# Side-chain swaps in an antibody Fv modelled against a COQ10 START domain-containing protein

The target was Coenzyme Q-binding protein COQ10 START domain-containing protein, possibly a single domain of it: MFTLKQTQEIPVSLEEAWDFFSRPQNLNEITPPDLEFRITSGKPEPMHEGQIITYKIKVAPMIWNSWVTEIKAVKPGKQFIDEQRSGPYKFWHHLHQFESTDNGTLLKDLVNYSLPFGILGNVAHSLYVKNKLQKIFNFRRQILLEKFG

The starting antibody Fv was: VH: DVQLQESGPSLVKPSQTLSLTCSVTGDSDTKYGWSWIRKFPGNRLEYMGYVKRKDYTFYNPSLKSRISITRDTSKNQYYLDLNSVTTEDTATYYCANAVLDYWGQGTLVTVSA VL: DIVLTQSPATLSVTPGNSVSLSCRASQSVDLFLHWYQQKSHESPRLLIKYAMRLESGIPSRFRGRGRGTRFRLSINSVETEDFGMYFCQQTESPNKTFGGGTKLEIK

Predicted starting complex, target first:
């Protein structure tokens, strides 16, 4: 089981942050475009408890995986969880939290994940996935700075 | 949609301060940052700097001692002051939003004696 | 500062043909490279952000590629409305520098 944590403060109100992050298209906008992360479940609706969102993602040249996400634990203006129901991970649980601050809104991301098959915990494979996830969140952090400041 | 309009003098004498105003209309939110960019004769673009929420700024190092970018959110206006201008500051000046997808029409400023 | 070098400086093309414009960065800008079009007497128009994401309202004949230090803008089947200046810009650093531009003109 691996954990990734990231925090980032953005200079917008809690309501504005929630409105942005609770829309699946906006989450896709802050994902690296070379990942080719495509929503396949039709036109996205605002995030709600029990929502199923399906994607196709490019995990390697000419290799596509299906990813099925369920949205859980939605507390408007406070949090939601995106949890893999089917996809490339053995386990994936991504908590998004939002807190009002004097300077705006603090975004908290907590990802807990595990890779398929115990032997796939070898150092090279784990480093590849860890580095890829870090690049995705680094891109997200930078684009949020550009968009909101 | 957002509309930006630059205003200010079209002619400035050397050694004076060039002062421009960017007026923003539409459904813009004053929480975003705003940038100034200029285009010299010969089609070279130069990023000048930005002002963001809480008056955080960045200035191009080549201009840092001469440039000031400020805002008045109550008027939805953003200001560029460039001190001690020379003829080499002759350019078309643009304001734009933080992600540079909305640009003003530009205003030509000539620095001449 | 991150220097962006665009080539060629001028590109002459007959409408209907395809072209490719190059932008090279002096250091990695990852995906934080954007493409603008500027026609005579107009403001710059954002075409592509983050190297390959086409802006809304931009024709699909425009395509961006690249990551790191080498980037390309392709225009498939150039139309008469496409002639003008093209600039790349990086936003990896706070000093959001532009390339020197490529003039696309009719052959």
């Amino acid at each position: 089981m691996f954990t990734l944590k990231q925090t980032q403060e953005i200079p917008v109100s809690l309501e504005e942050a929630w409105d942005f992050f609770s829309r699946p298209q906006n989450l896709n906008e802050i994902t690296p475009p070379d990942l080719e992360f495509r929503i396949t479940s039709g036109k996205p609706e605002p995030m709600h408890e029990g929502q199923i969102i399906t994607y196709k993602i490019k995990v390697a040249p000419m290799i596509w995986n299906s990813w099925v996400t369920e949205i859980k634990a939605v507390k408007p203006g406070k949090q939601f969880i995106d949890e893999q129901r089917s996809g490339p991970y053995k386990f994936w649980h991504h908590l998004h939290q939002f807190e009002s601050t004097d300077n705006g809104t603090l975004l908290k991301d907590l990802v807990n994940y595990s890779l398929p098959f115990g032997i796939l915990g070898n150092v090279a494979h784990s480093l590849y996935v860890k580095n890829k996830l870090q690049k995705i969140f680094n891109f997200r952090r930078q684009i949020l700075l550009e968009k909101f400041g | 949609d957002v509309q930006l309009q630059e205003s200010g003098p079209s002619l400035v004498k050397p050694s004076q301060t060039l002062s421009l105003t960017c007026s923003v209309t539409g459904d813009s939110d004053t929480k975003y940052g705003w940038s100034w960019i200029r285009k010299f004769p010969g089609n070279r673009l130069e990023y000048m700097g930005y002002v963001k929420r809480k008056d955080y700024t960045f200035y191009n190092p080549s201009l840092k001692s001469r440039i000031s970018i400020t805002r008045d959110t109550s008027k939805n206006q953003y200001y560029l002051d460039l001190n001690s201008v020379t003829t080499e500051d002759t350019a078309t000046y643009y304001c734009a939003n933080a992600v540079l997808d909305y640009w003003g029409q530009g205003t030509l400023v000539t620095v001449s004696a | 500062d991150i220097v962006l070098t665009q080539s060629p400086a001028t590109l002459s093309v007959t409408p209907g043909n395809s072209v490719s414009l190059s932008c090279r960065a002096s250091q990695s800008v990852d995906l934080f490279l954007h493409w603008y079009q500027q026609k005579s007497h107009e403001s710059p128009r954002l075409l592509i952000k983050y190297a390959m994401r086409l802006e809304s309202g931009i024709p699909s004949r425009f395509r961006g590629r690249g990551r790191g230090t080498r980037f390309r803008l392709s225009i498939n089947s150039v139309e008469t409305e496409d002639f003008g200046m093209y600039f790349c810009q990086q936003t990896e650093s706070p000093n959001k520098t532009f390339g020197g531009g490529t003039k696309l003109e009719i052959k």

Heavy- and light-chain residues carry the prefixes H: and L: and are numbered sequentially along each chain, while target residues have no prefix. All structures and outcomes were computed, and none was tested by experiment.

The site centred on the target's C-terminal helix and tail, F139 to G149. The light chain met this helix and the neighbouring stretch from E29 to D34. The heavy chain reached the end of the helix, along with P11, E16, D102 and N103. The starting Fv served as the first lead.

Design 1. Swapping L to V at position L:31 was predicted to be deleterious. This CDR-L1 leucine had packed against P32, P33 and F139, whereas valine lost P32. The shorter side chain probably could not span the hydrophobic patch, and leucine was kept.

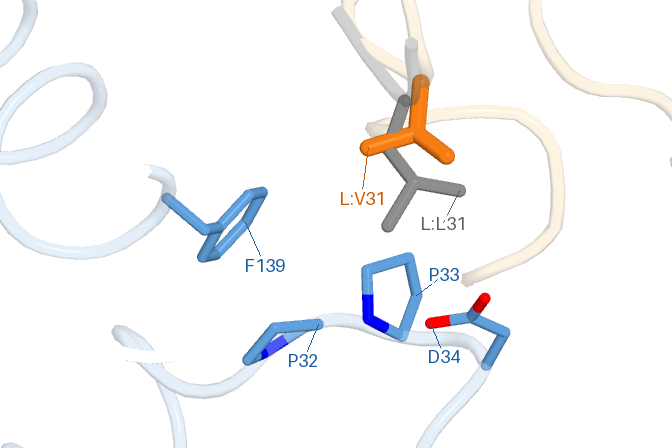
The L to V swap at L:31 is shown near P32, P33 and F139, with the old side chain gray, the new one orange and target residues blue. The close-ups each come from a single predicted structure, whose polar contacts are dashed; the text counts only contacts that most of the models share.

Design 2. With Y to F at position L:50, in CDR-L2, the modelled interface deteriorated. Phenylalanine preserved the packing on P33, F139 and I143 but had no hydroxyl to hydrogen-bond with E146, a likely cause of the decline. L:F32 also lost contact with E146, and H:K54 lost its bond to the D102 backbone. Tyrosine stayed.

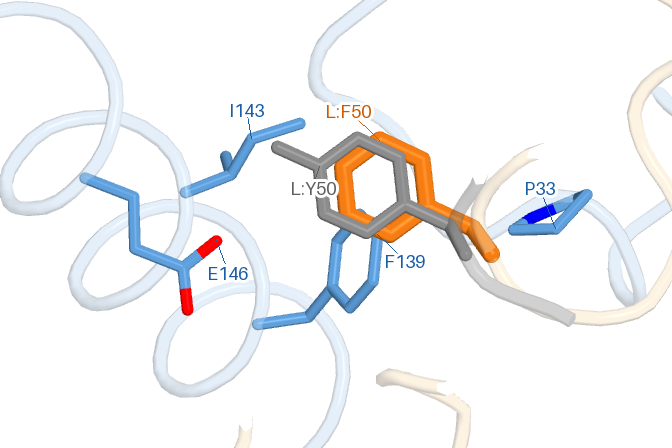
The Y to F swap at L:50 is shown with P33, F139, I143 and E146.

Design 3. V to M at position H:99 outperformed the current lead in silico. The CDR-H3 valine had rested on E146 alone, while methionine also reached K147. Its longer, flexible chain plausibly suited the aliphatic stems of these charged residues. This design became the lead.

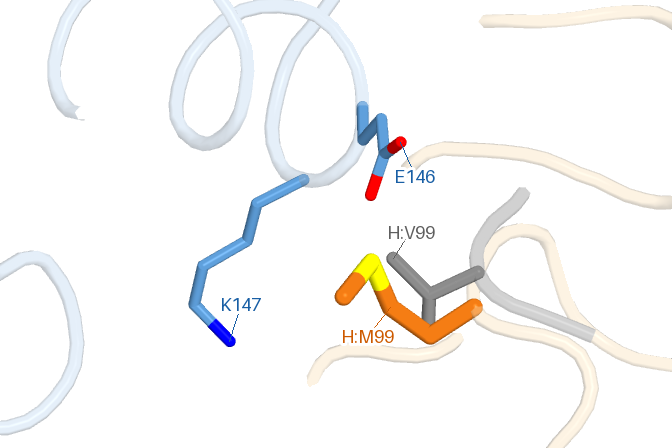
The V to M swap at H:99 is shown beside E146 and K147.

Design 4. The swap of T to S at position L:91, in CDR-L3, was predicted to be neutral. Serine retained the hydrogen bond to E146 and showed a backbone bond to Q142, as threonine had in the starting model. The methyl group appeared dispensable, but the swap was not adopted.

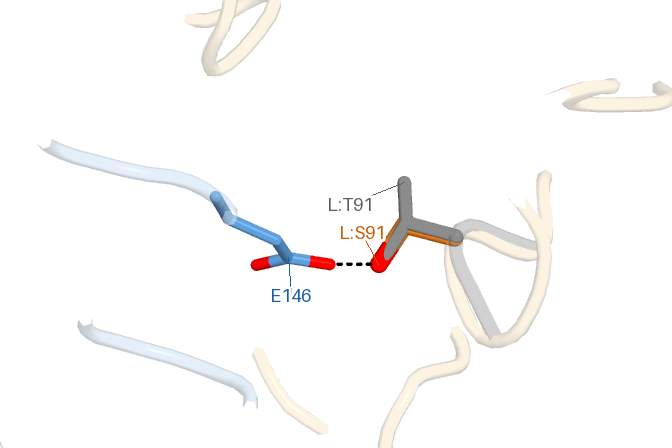
The T to S swap at L:91 is shown next to E146.

Design 5. Y to R at position H:32 scored level with the current lead. In the lead, this CDR-H1 tyrosine packed on V12 and F148 and hydrogen-bonded to E16. Arginine kept F148 and formed a salt bridge with E16, perhaps offsetting the loss of V12. Nearby, H:K52 traded a bond to the L145 backbone for one to G149, and H:K54 bonded to N103. The lead was unchanged.

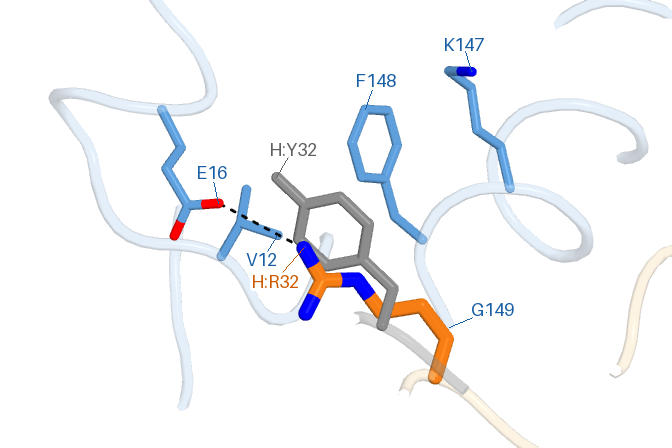
The Y to R swap at H:32 is shown with V12, E16 and F148.

Design 6. A design with F to E at position L:32 scored below the current lead. The CDR-L1 phenylalanine had lain against F139, Q142 and E146. Glutamate held only Q142 and brought a negative charge close to E146. Lost aromatic packing and repulsion probably both contributed, and phenylalanine was retained.

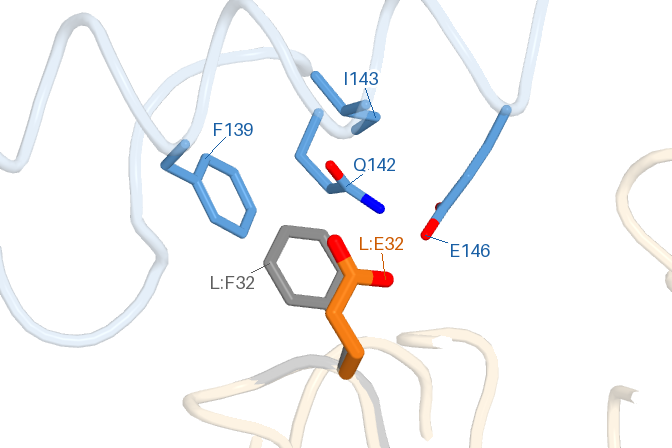
The F to E swap at L:32 is shown with F139, Q142 and E146.

Design 7. R to Y at position H:53, together with Y to W at position L:50, underperformed in silico. In CDR-H2, arginine had packed on V12 and formed a salt bridge with E16, whereas tyrosine only packed on P11 and V12. Tryptophan covered P33, F139 and I143 but missed the E146 hydrogen bond, as phenylalanine had. Either lost polar contact could have been responsible, and neither swap was kept.

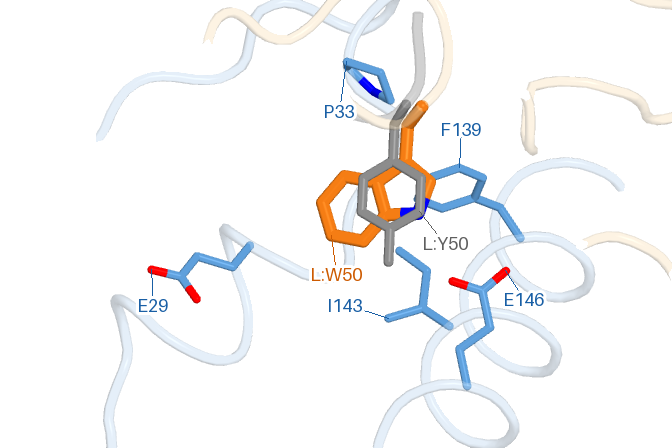
The Y to W swap at L:50 is shown with P33, F139, I143 and E146.

Design 8. After Y to D at position H:32 and L to I at position L:31, the design scored far below the current lead. The complex could not be modelled reliably, so the new contacts were unknown. Aspartate might have been repelled by E16, and isoleucine might have fitted the proline patch poorly, but the effects could not be separated. Both swaps were discarded.

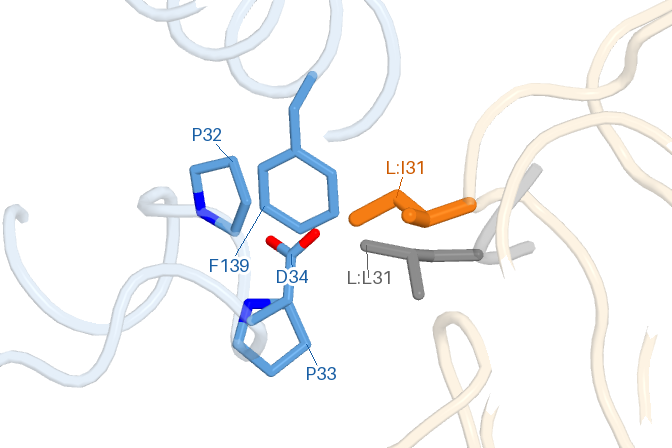
The L to I swap at L:31 is shown near P32, P33 and F139.

Design 9. K to E at position H:31, in CDR-H1, left the modelled interface about as good as before. The lysine's salt bridge with E16 disappeared, and glutamate found no stable partner, while H:K52 gained a bond to the E146 backbone. The salt bridge was apparently expendable, although the lead kept its lysine.

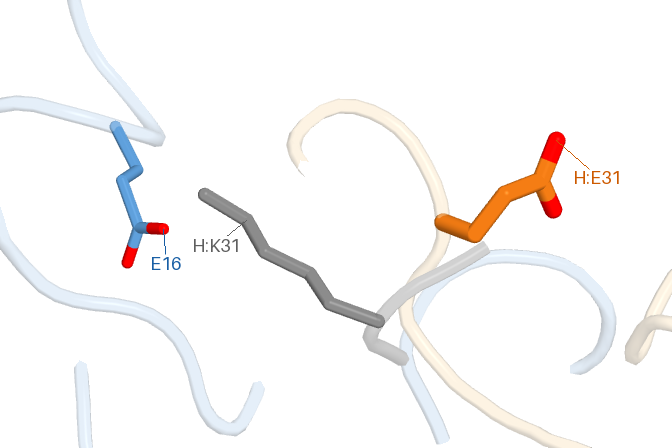
The K to E swap at H:31 is shown with E16.

Design 10. Pairing D to E at position H:101 with E to R at position L:92 was predicted to be beneficial. The CDR-H3 residue made no lasting target contact in either form, and the CDR-L3 residue only grazed Q142 before and after. L:R53 gained packing on P33, but the contacts did not clearly explain the result. Removing a negative charge near an acidic site may have helped, though neither swap was tried alone. Both entered the lead.

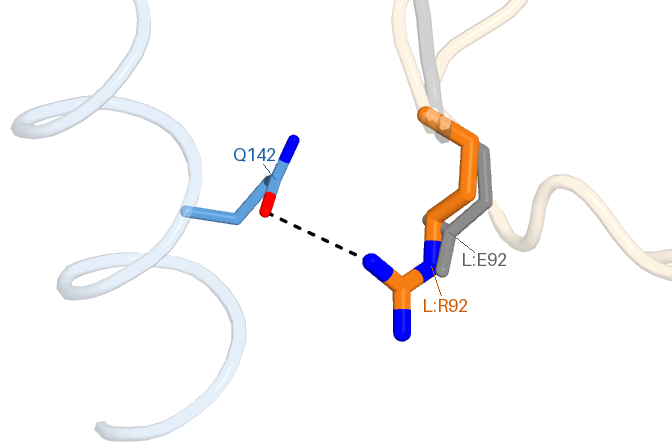
The E to R swap at L:92 is shown beside Q142.

Design 11. The modelled interface deteriorated with G to P at position H:33 and K to Y at position H:52. Unlike glycine, the CDR-H1 proline brushed K147, F148 and G149. The CDR-H2 lysine had bonded to the backbones of L145 and E146 and packed on G149. Tyrosine instead bonded to the F148 backbone and packed on F148 and G149. H:Y32 lost V12, and H:D29 sat unfavorably close to E16. The pair, which may have crowded the target's tail, was dropped.

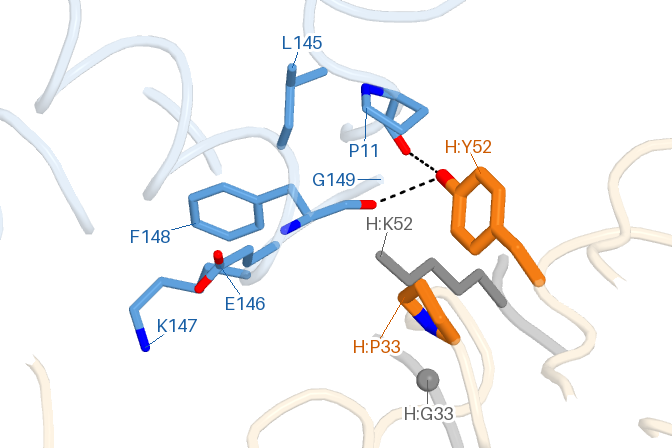
The K to Y swap at H:52 and G to P swap at H:33 are shown with L145 through G149.

Design 12. G to P at position H:33, combined with T to S at position L:91, was predicted to be neutral. Proline packed on F148, and serine preserved the bonds to Q142 and E146. H:K52 lost its bond to L145, while H:K54 gained one to N103. Proline thus seemed tolerable when H:52 was lysine. The current lead stood.

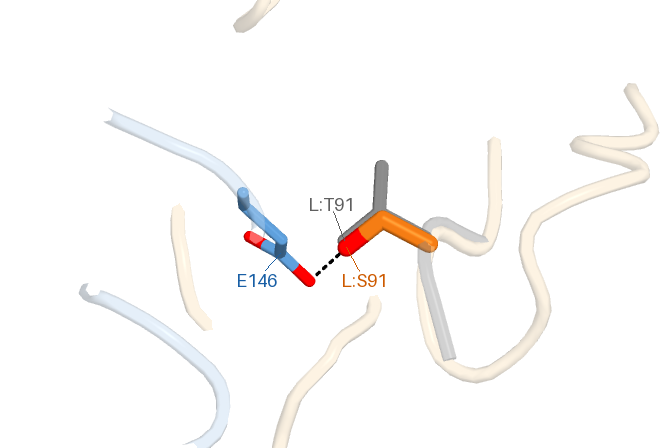
The T to S swap at L:91 is shown with E146.

Design 13. A design carrying Y to H at position L:50 and T to I at position L:91 underperformed in silico. Histidine still packed on P33, F139 and I143, but isoleucine made only glancing contact with Q142 and E146. Both positions lost their hydrogen bonds to E146, and the L:91 backbone bond to Q142 vanished. New packing of L:F32 on I143 apparently did not compensate, and neither swap was carried forward.

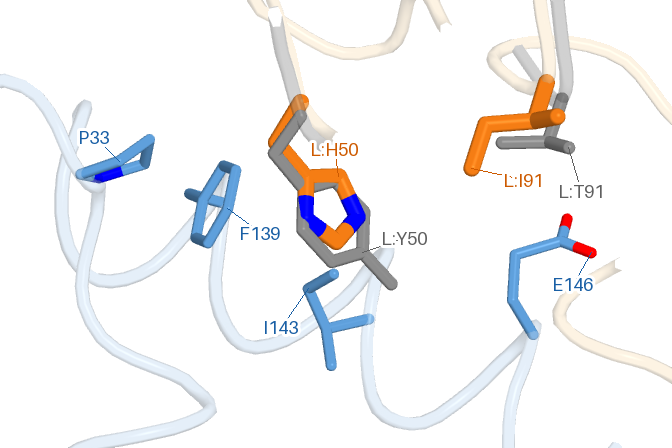
The Y to H swap at L:50 and T to I swap at L:91 are shown with P33, F139, I143 and E146.

Design 14. K to Y at position H:52, with T to S at position L:91, scored above the current lead. Tyrosine gave up the lysine's bond to L145, kept the one to the E146 backbone, and packed on E146, F148 and G149. H:Y56 gained contact with P11, and serine maintained threonine's bonds. Because serine had been neutral on an earlier lead, tyrosine was the likelier source of the gain. Its different pose in design 11 may have reflected the proline at H:33. Both swaps were kept.

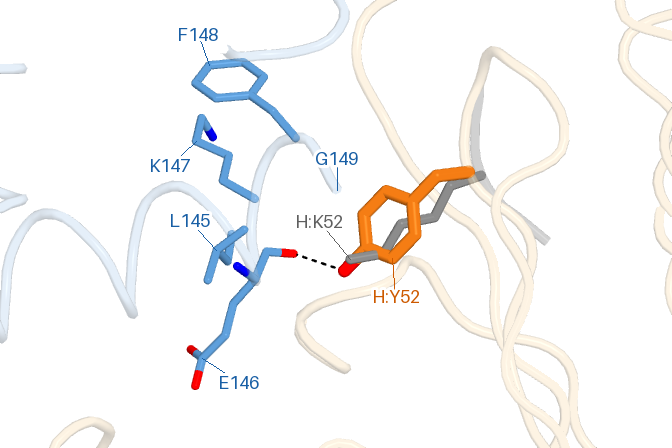
The K to Y swap at H:52 is shown with E146, F148 and G149.

Design 14 was the best overall, scoring far above the start with a confidently predicted interface. It carried the new residues H:Y52, H:M99, H:E101, L:S91 and L:R92: VH: DVQLQESGPSLVKPSQTLSLTCSVTGDSDTKYGWSWIRKFPGNRLEYMGYVYRKDYTFYNPSLKSRISITRDTSKNQYYLDLNSVTTEDTATYYCANAMLEYWGQGTLVTVSA VL: DIVLTQSPATLSVTPGNSVSLSCRASQSVDLFLHWYQQKSHESPRLLIKYAMRLESGIPSRFRGRGRGTRFRLSINSVETEDFGMYFCQQSRSPNKTFGGGTKLEIK

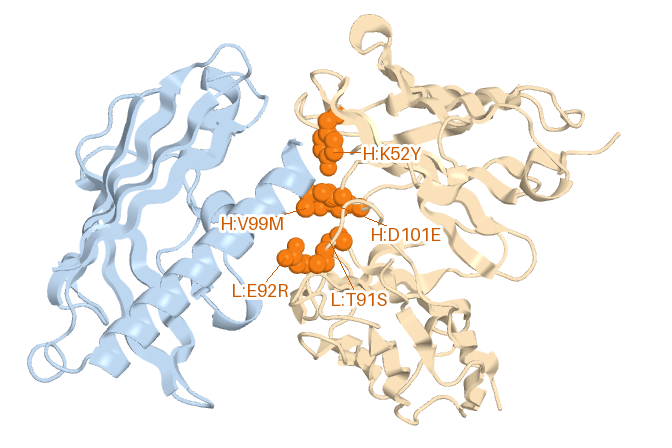
The final complex is shown with the target pale blue, the binder pale orange and side chains that differ from the start as orange spheres.

For this target, the predictions favored hydroxyl groups directed at E146, from tyrosine at L:50 and serine or threonine at L:91. The patch formed by P32, P33, F139 and I143 was best covered by L:L31, L:F32 and the L:Y50 ring. At the C-terminus, they favored a long hydrophobic side chain at H:99 and tyrosine at H:52, with glycine retained at H:33. Arginines at H:53 and L:67 paired with E16 and D34, and L:M52 and L:R53 lined the E29 to D34 stretch, although none of these was varied alone. The predictions argued against shortening L:31, placing an acid at L:32, giving up the hydrogen bonds to E146, or combining H:P33 with H:Y52.